A histidine with arginines for neighbours marks the binding site on this target, a HEPN domain-containing protein from Eubacteriales. The starting design is a 66-residue minibinder that lays two helices across the site.

Target sequence: MEENSYFAFAERDYQFFSRVREAGFSGEALAALGQNICERYLKHIVDIHAEPGDEPGTLKKESVLRTHSLHRLIRYLKEELALEIPAQTEKILKRIDIFSIATTEPGDDSFIPSEEDIEDAWEAVLQTRRFVGNVIRAMERT

Starting binder: SYKEFLLDENELEEADLKDQISILEEFLERAKKKGDKKSQKNYQAQIKKVEKMLKKTQEKIAELKQ

The two are predicted to dock like this:
């Protein structure tokens, strides 16, 4: 597996997240980690699948690869790549999207990720990993 | 033009942030039905964060239309 790819980055952090949970540990940082893992899995699809043919398409691909928004990545996969995302997976991804900025700045609009948030982040990672794996396998069959 | 590209990108972000609020409101409503006040407070804080992001995006859109 290529060590310097979005997929490889996501897989290593997925394994770390998995080991932390298996050991019975938890922490606020896991919410952001889960969002970041999902972000990289989806970016891998963009990286290997998108072939823009003009300048607007190239700018859009570059923009989506810079985003931290799971909403933006989902839109790109559906509209530009015509991929079907399971509804359950799309919903949990949209639910955890805000975790990219969890605990980044104190303030009256700050939140501290709960245990439920961390569980949702883990569920999103599992579903996204399955989805990306299915996309990769489908591409290999053609 | 690059300005038109930025306007399009920000208008899409505005739509995405509104959708994100709608999703979080659904989770908030479920927490209310369960009487789970800790989750209610957490979802409300998350909605407030997204609302601030939405306001900033709307300001960028207004600037780009000048």
């Amino acid at each position: 597996m290529e060590e310097n790819s979005y997929f490889a980055f996501a897989e290593r952090d997925y394994q770390f997240f998995s080991r932390v949970r298996e050991a019975g540990f938890s922490g606020e940082a896991l919410a952001a980690l889960g969002q970041n893992i999902c972000e990289r899995y989806l970016k891998h699809i963009v990286d290997i699948h998108a072939e823009p043919g003009d300048e607007p398409g190239t700018l859009k691909k570059e923009s989506v690869l810079r985003t931290h928004s799971l909403h933006r990545l989902i839109r790109y996969l559906k509209e530009e790549l015509a991929l079907e995302i399971p509804a359950q997976t799309e919903k949990i991804l949209k639910r955890i999207d805000i975790f990219s900025i969890a605990t980044t700045e104190p303030g009256d609009d700050s939140f501290i990720p709960s245990e439920e948030d961390i569980e949702d982040a883990w569920e999103a990672v599992l579903q996204t990993r399955r989805f990306v794996g299915n996309v990769i396998r489908a591409m290999e069959r053609t | 033009s690059y300005k038109e590209f930025l306007l399009d990108e920000n208008e899409l972000e505005e739509a995405d942030l509104k959708d994100q609020i709608s999703i979080l409101e659904e989770f908030l409503e479920r927490a209310k039905k369960k009487g789970d006040k800790k989750s209610q407070k957490n979802y409300q804080a998350q909605i407030k964060k997204v609302e601030k992001m939405l306001k900033k995006t709307q300001e960028k859109i207004a600037e780009l239309k000048q």

All structures and binding changes here are computed predictions, not measurements. Mutations are always in the binder, and each mutant is compared with the parent sequence, the best design up to that point.

## Mutant 1

E9Q+E26Y replaces two helix 1 glutamates: E9 engages target S63 and R72, and E26 pairs with target K91. This variant of the parent sequence is predicted to be a weaker binder. Q9 finds no steady partner, while Y26 rests against K91. Losing both salt bridges is the likely cost.

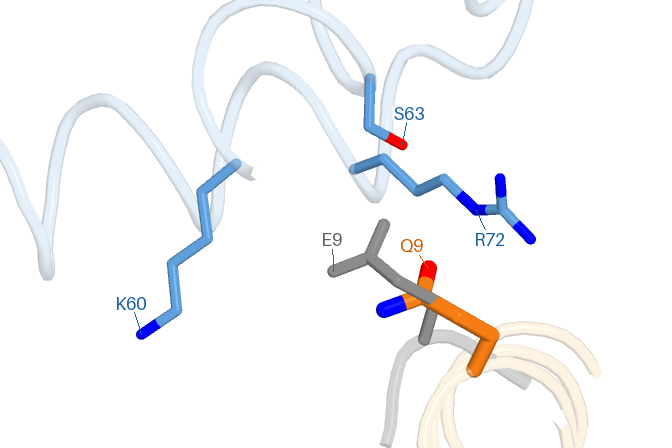
E9Q beside target K60, S63 and R72, with the old side chain gray, the new one orange and target residues blue. Only one of the repeated predictions is pictured each time, with dashes for its possible hydrogen bonds; some don't hold up in repeat predictions, and the text doesn't count them.

## Mutant 2

N42K+V50L alters helix 2, where N42 hydrogen-bonds to target D117 and V50 touches target I98. Relative to the parent sequence, predicted affinity decreases sharply. L50 still meets I98, and K42 bonds to target D117 and S114 but lies near target R95, which loses contacts with binder I23 and Q46. Charge repulsion or leucine's extra bulk may be responsible.

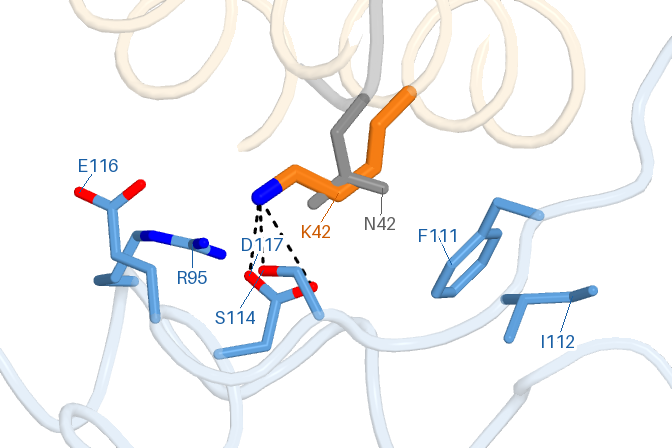
N42K among target R95, F111, I112, S114, E116 and D117.

## Mutant 3

D19Y+I23M changes the middle of helix 1. D19 hydrogen-bonds to target H71 and pairs with target K94, while I23 lies against target K94 and R95. The combination greatly weakens modelled affinity. Both new residues touch only K94, suggesting that larger side chains cannot make up for the lost H71 and R95 contacts.

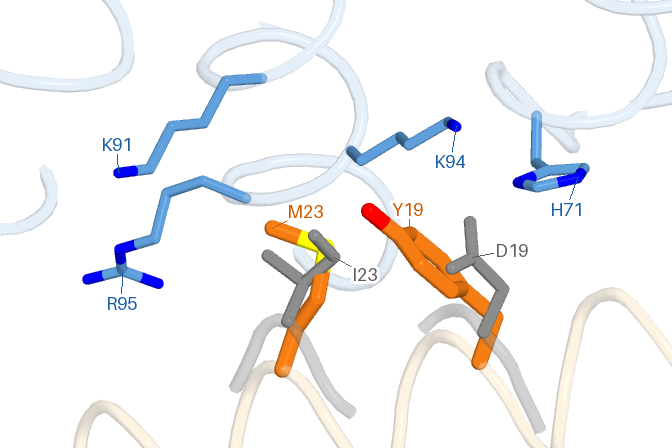
D19Y+I23M near target H71, K91, K94 and R95.

## Mutant 4

Q20R+Y43W+K48Y+K49R spans both helices. Q20 touches target H71, Y43 engages target R95 and E116, K48 grazes target D108, and K49 lies against target I98, I101 and D109. Predicted affinity is severely compromised. R20 bonds to target S69 and D97, but W43 only skims the surface, Y48 has no lasting contact, and R49 keeps just D109. Lost helix 2 packing probably outweighs the gains.

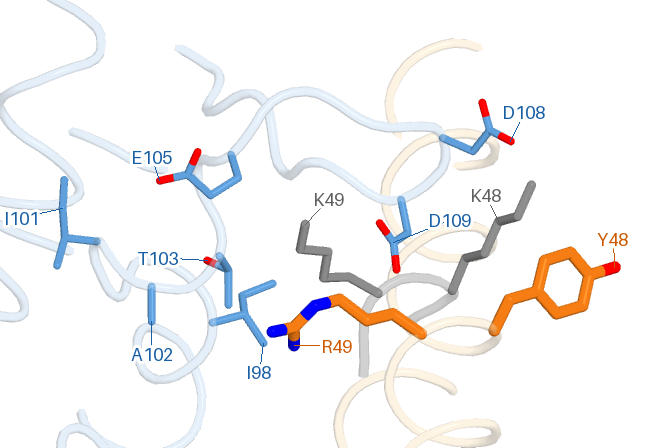
K48Y+K49R with target I98, I101, D108 and D109 among the residues shown.

## Mutant 5

D19L+V50F replaces the aspartate that binds target H71 and K94, and the valine on target I98. The computed effect is to weaken binding greatly. The mutant cannot be placed reliably, so contacts offer no explanation. Both positions have now appeared in two poor mutants, though neither is tested alone.

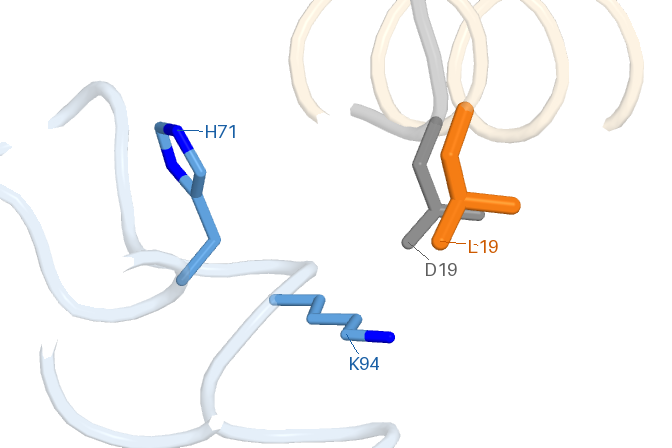
D19L beside target H71 and K94.

## Mutant 6

Q20I+N42S replaces the glutamine against target H71 and the asparagine bonded to target D117. In predicted binding, it ranks above the parent sequence, and both mutations are carried forward.

The binder shifts: I20 touches target H71 and I98, and S42 hydrogen-bonds to the backbone of target I112. Binder L24 also reaches I98, and binder K34 pairs with target E116, while salt bridges to target K91 and K94 disappear. Better hydrophobic cover of I98 may help, but the mutations' contributions cannot be separated.

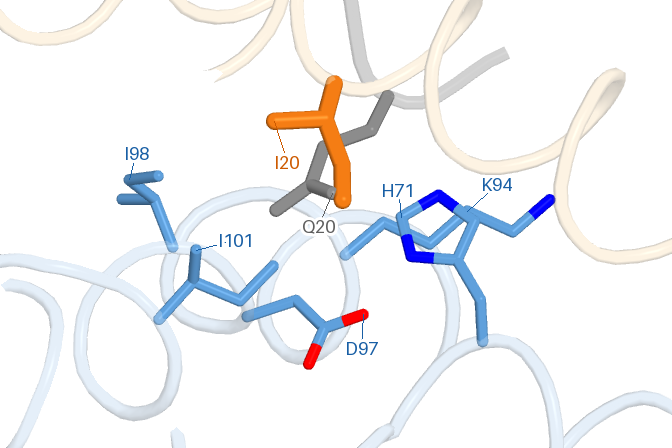
Q20I among target H71, K94, D97, I98 and I101.

## Mutant 7

F27L shrinks a helix 1 side chain resting on target R95. The variant is a stronger predicted binder and becomes the parent sequence. L27 still lies on R95, and binder I20 loses its contact with target I98. Leucine may fit more comfortably beside the arginine, but the contacts do not explain the gain.

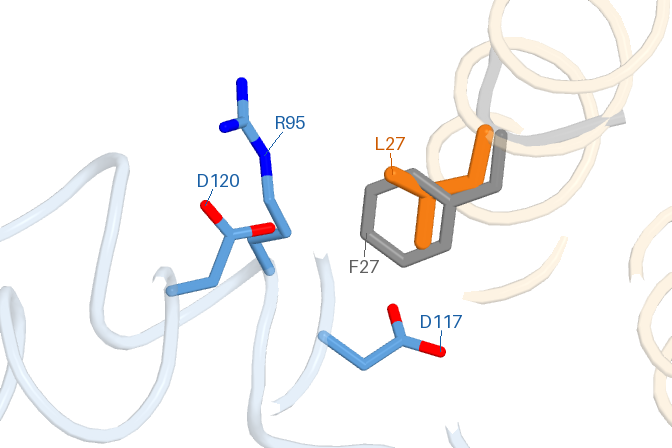
F27L near target R95, D117 and D120.

## Mutant 8

L12Y+E13D changes neighbours in helix 1: L12 leans on target R75, and E13 has no steady partner. Predicted affinity is maintained, and the parent sequence stays. Y12 keeps R75 and adds a hydrogen bond to target E79, while D13 grazes target R72. The new bond may merely replace one to water.

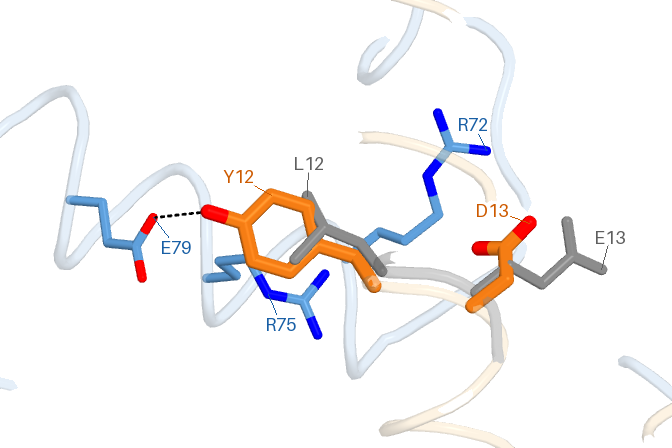
L12Y+E13D beside target R72, R75 and E79.

## Mutant 9

K55A removes a helix 2 lysine with no lasting target contact. It leaves modelled affinity about as it is and is not kept. A55 makes no steady contact either, as expected outside the interface.

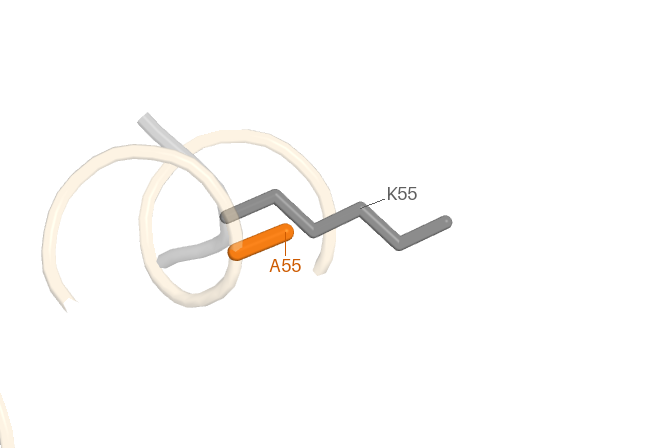
K55A, with no target residue near enough to draw.

## Mutant 10

L12Y alone replaces the leucine against target R75. Predicted affinity is essentially unaltered, so the parent sequence stands. Y12 again touches R75 and bonds to target E79, so tyrosine appears tolerated without being an advantage by itself.

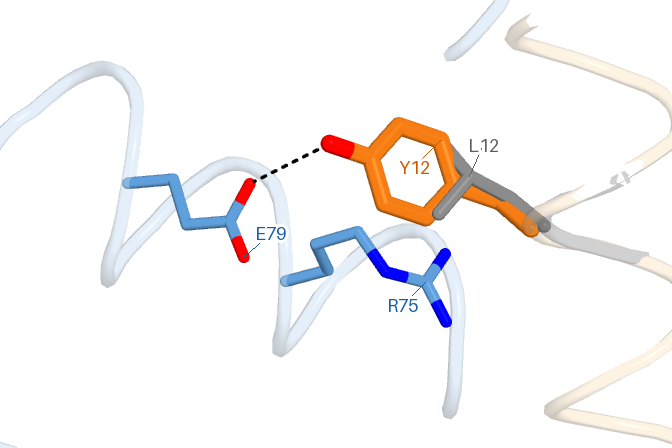
L12Y beside target R75 and E79.

## Mutant 11

D16K+M53D reverses the charge of D16, which touches target H71 and pairs with target R75, and replaces the methionine on target I101. What this does to computed binding is weaken it. K16 keeps H71 but loses the salt bridge, and D53 has no steady contact. Lysine probably suits the basic patch poorly, as does aspartate the nonpolar isoleucine.

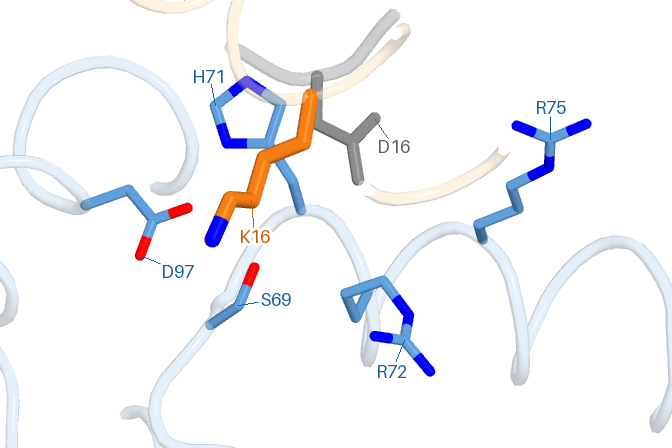
D16K among target S69, H71, R72, R75 and D97.

## Mutant 12

D16E+I23L+A45S+Q46F alters both helices. D16 meets target H71 and R75, I23 meets target K94 and R95, and A45 touches target D109. Q46 bonds to the D109 backbone and lies on target F111. As a binder, the mutant is predicted to rank far below the parent sequence.

E16 loses R75 and approaches the like-charged target D97, L23 loses K94, and S45 stays on D109. F46 moves to target I98, I101 and A102. The added packing apparently fails to repay the lost salt bridge and backbone bond.

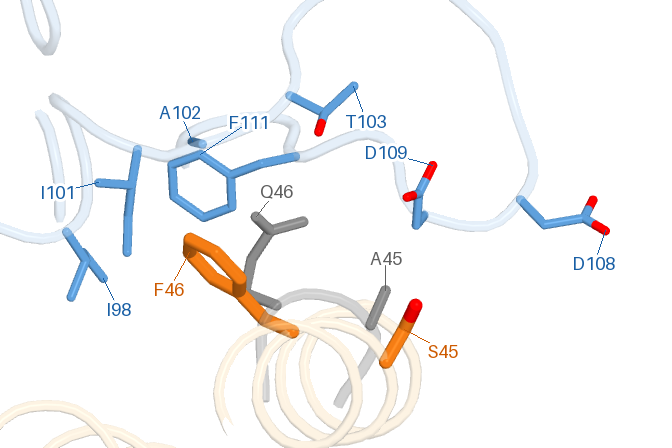
A45S+Q46F with target residues including I98, I101, A102, D109 and F111.

## Mutant 13

I23L+K34S+Y43D+K49E makes the binder more acidic. I23 touches target K94 and R95, K34 pairs with target E116, Y43 engages target F111, S114 and D117, and K49 bonds to the backbone of target I101. This variant is a far weaker predicted binder. No dependable binding geometry emerges, though repulsion from target D109, E116 and D117 is plausible.

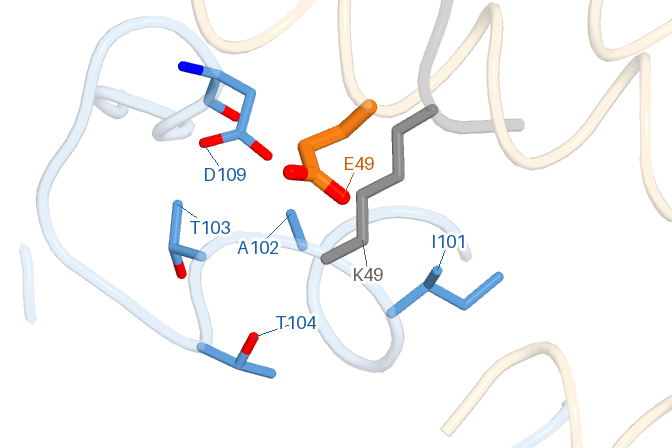
K49E, laid onto the parent sequence's pose, near target I101, A102, T103, T104 and D109.

## Mutant 14

D8E+E13D swaps two helix 1 acids, neither in steady contact with the target. Computed affinity holds about level, and neither mutation is kept. E8 brushes target K60, and D13 forms a salt bridge with target R72. That may add little because R72 already pairs with binder E9.

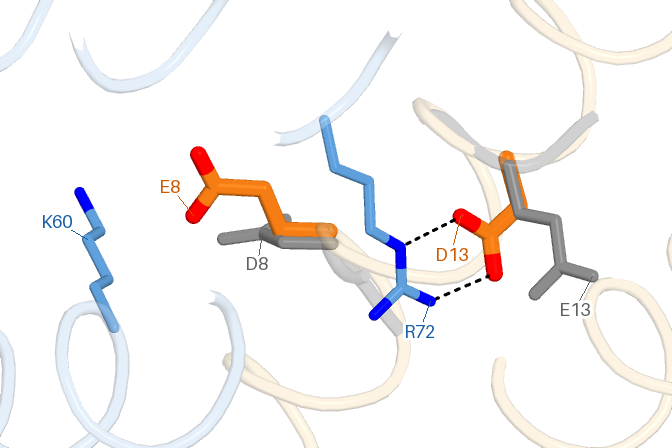
D8E+E13D beside target K60 and R72.

## Mutant 15

E9P+L12F+D16Q+I23V runs along helix 1, replacing residues that together contact target S63, H71, R72, R75, K94 and R95. The set greatly weakens predicted affinity. The mutant's placement is too uncertain to assign contacts. Proline may distort the helix, and target R72 and R75 lose their acidic partners.

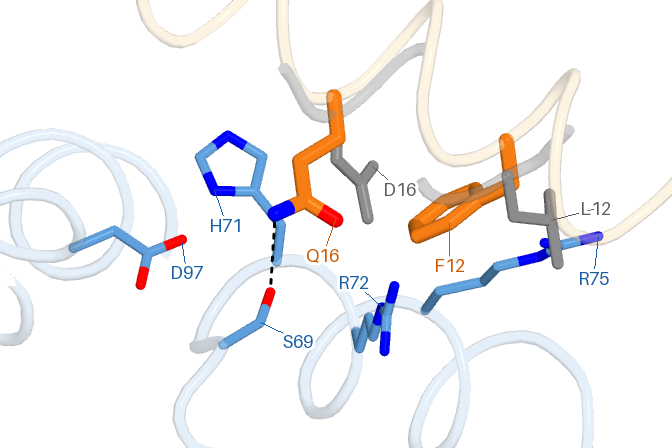
L12F+D16Q among target S69, H71, R72, R75 and D97.

## Mutant 16

L12Y+S22G+V50A+E59A changes L12 on target R75, V50 at the edge of target I98, and two residues without steady contacts. Predicted affinity is improved, and all four mutations are kept.

Y12 rests on R75, A50 grazes target I101, and G22 and A59 remain unengaged. Binder Q46 gains a hydrogen bond to the backbone of target T103. Since L12Y alone is neutral, a smaller residue 50 may let helix 2 settle better, but no mutant isolates this.

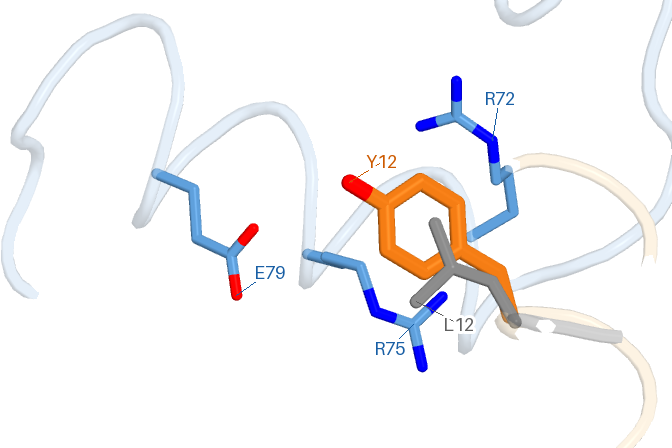
L12Y near target R72, R75 and E79.

## The resulting design

The best design carries L12Y+Q20I+S22G+F27L+N42S+V50A+E59A. It ranks far above the start in predicted binding, with a confidently modelled interface.

Final binder: SYKEFLLDENEYEEADLKDIIGILEELLERAKKKGDKKSQKSYQAQIKKAEKMLKKTQAKIAELKQ

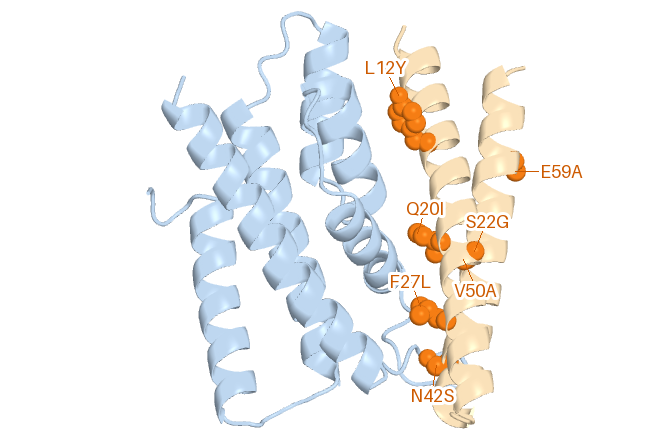
The final complex, with the target pale blue, the binder pale orange and side chains that differ from the start as orange spheres.

## What the target wants

On binder helix 1, the predictions favor acids facing the basic patch: E9 for target R72, D16 for target R75 and D19 for target H71. Beyond these, they favor aliphatic I20, I23, L24 and L27 over target H71, K94, R95 and I98. Only leucine at 27 is isolated as a gain, and position 12 accepts leucine or tyrosine.

On binder helix 2, the favored design uses S42, Q46 and K49 to hydrogen-bond to the target backbone, Y43 to cover target F111 and M53 to cover target I101, with a small residue at 50. Binder K34 supplies a positive partner for target E116.

The predictions argue against bulky residues at binder positions 19 and 50, lysine at 16 or 42, acids at 43, 49 or 53, proline in helix 1, and replacing I23. Each caution comes from combined mutations, so individual blame remains uncertain. Extra polar contacts from positions 12 and 13 bring no evident predicted benefit.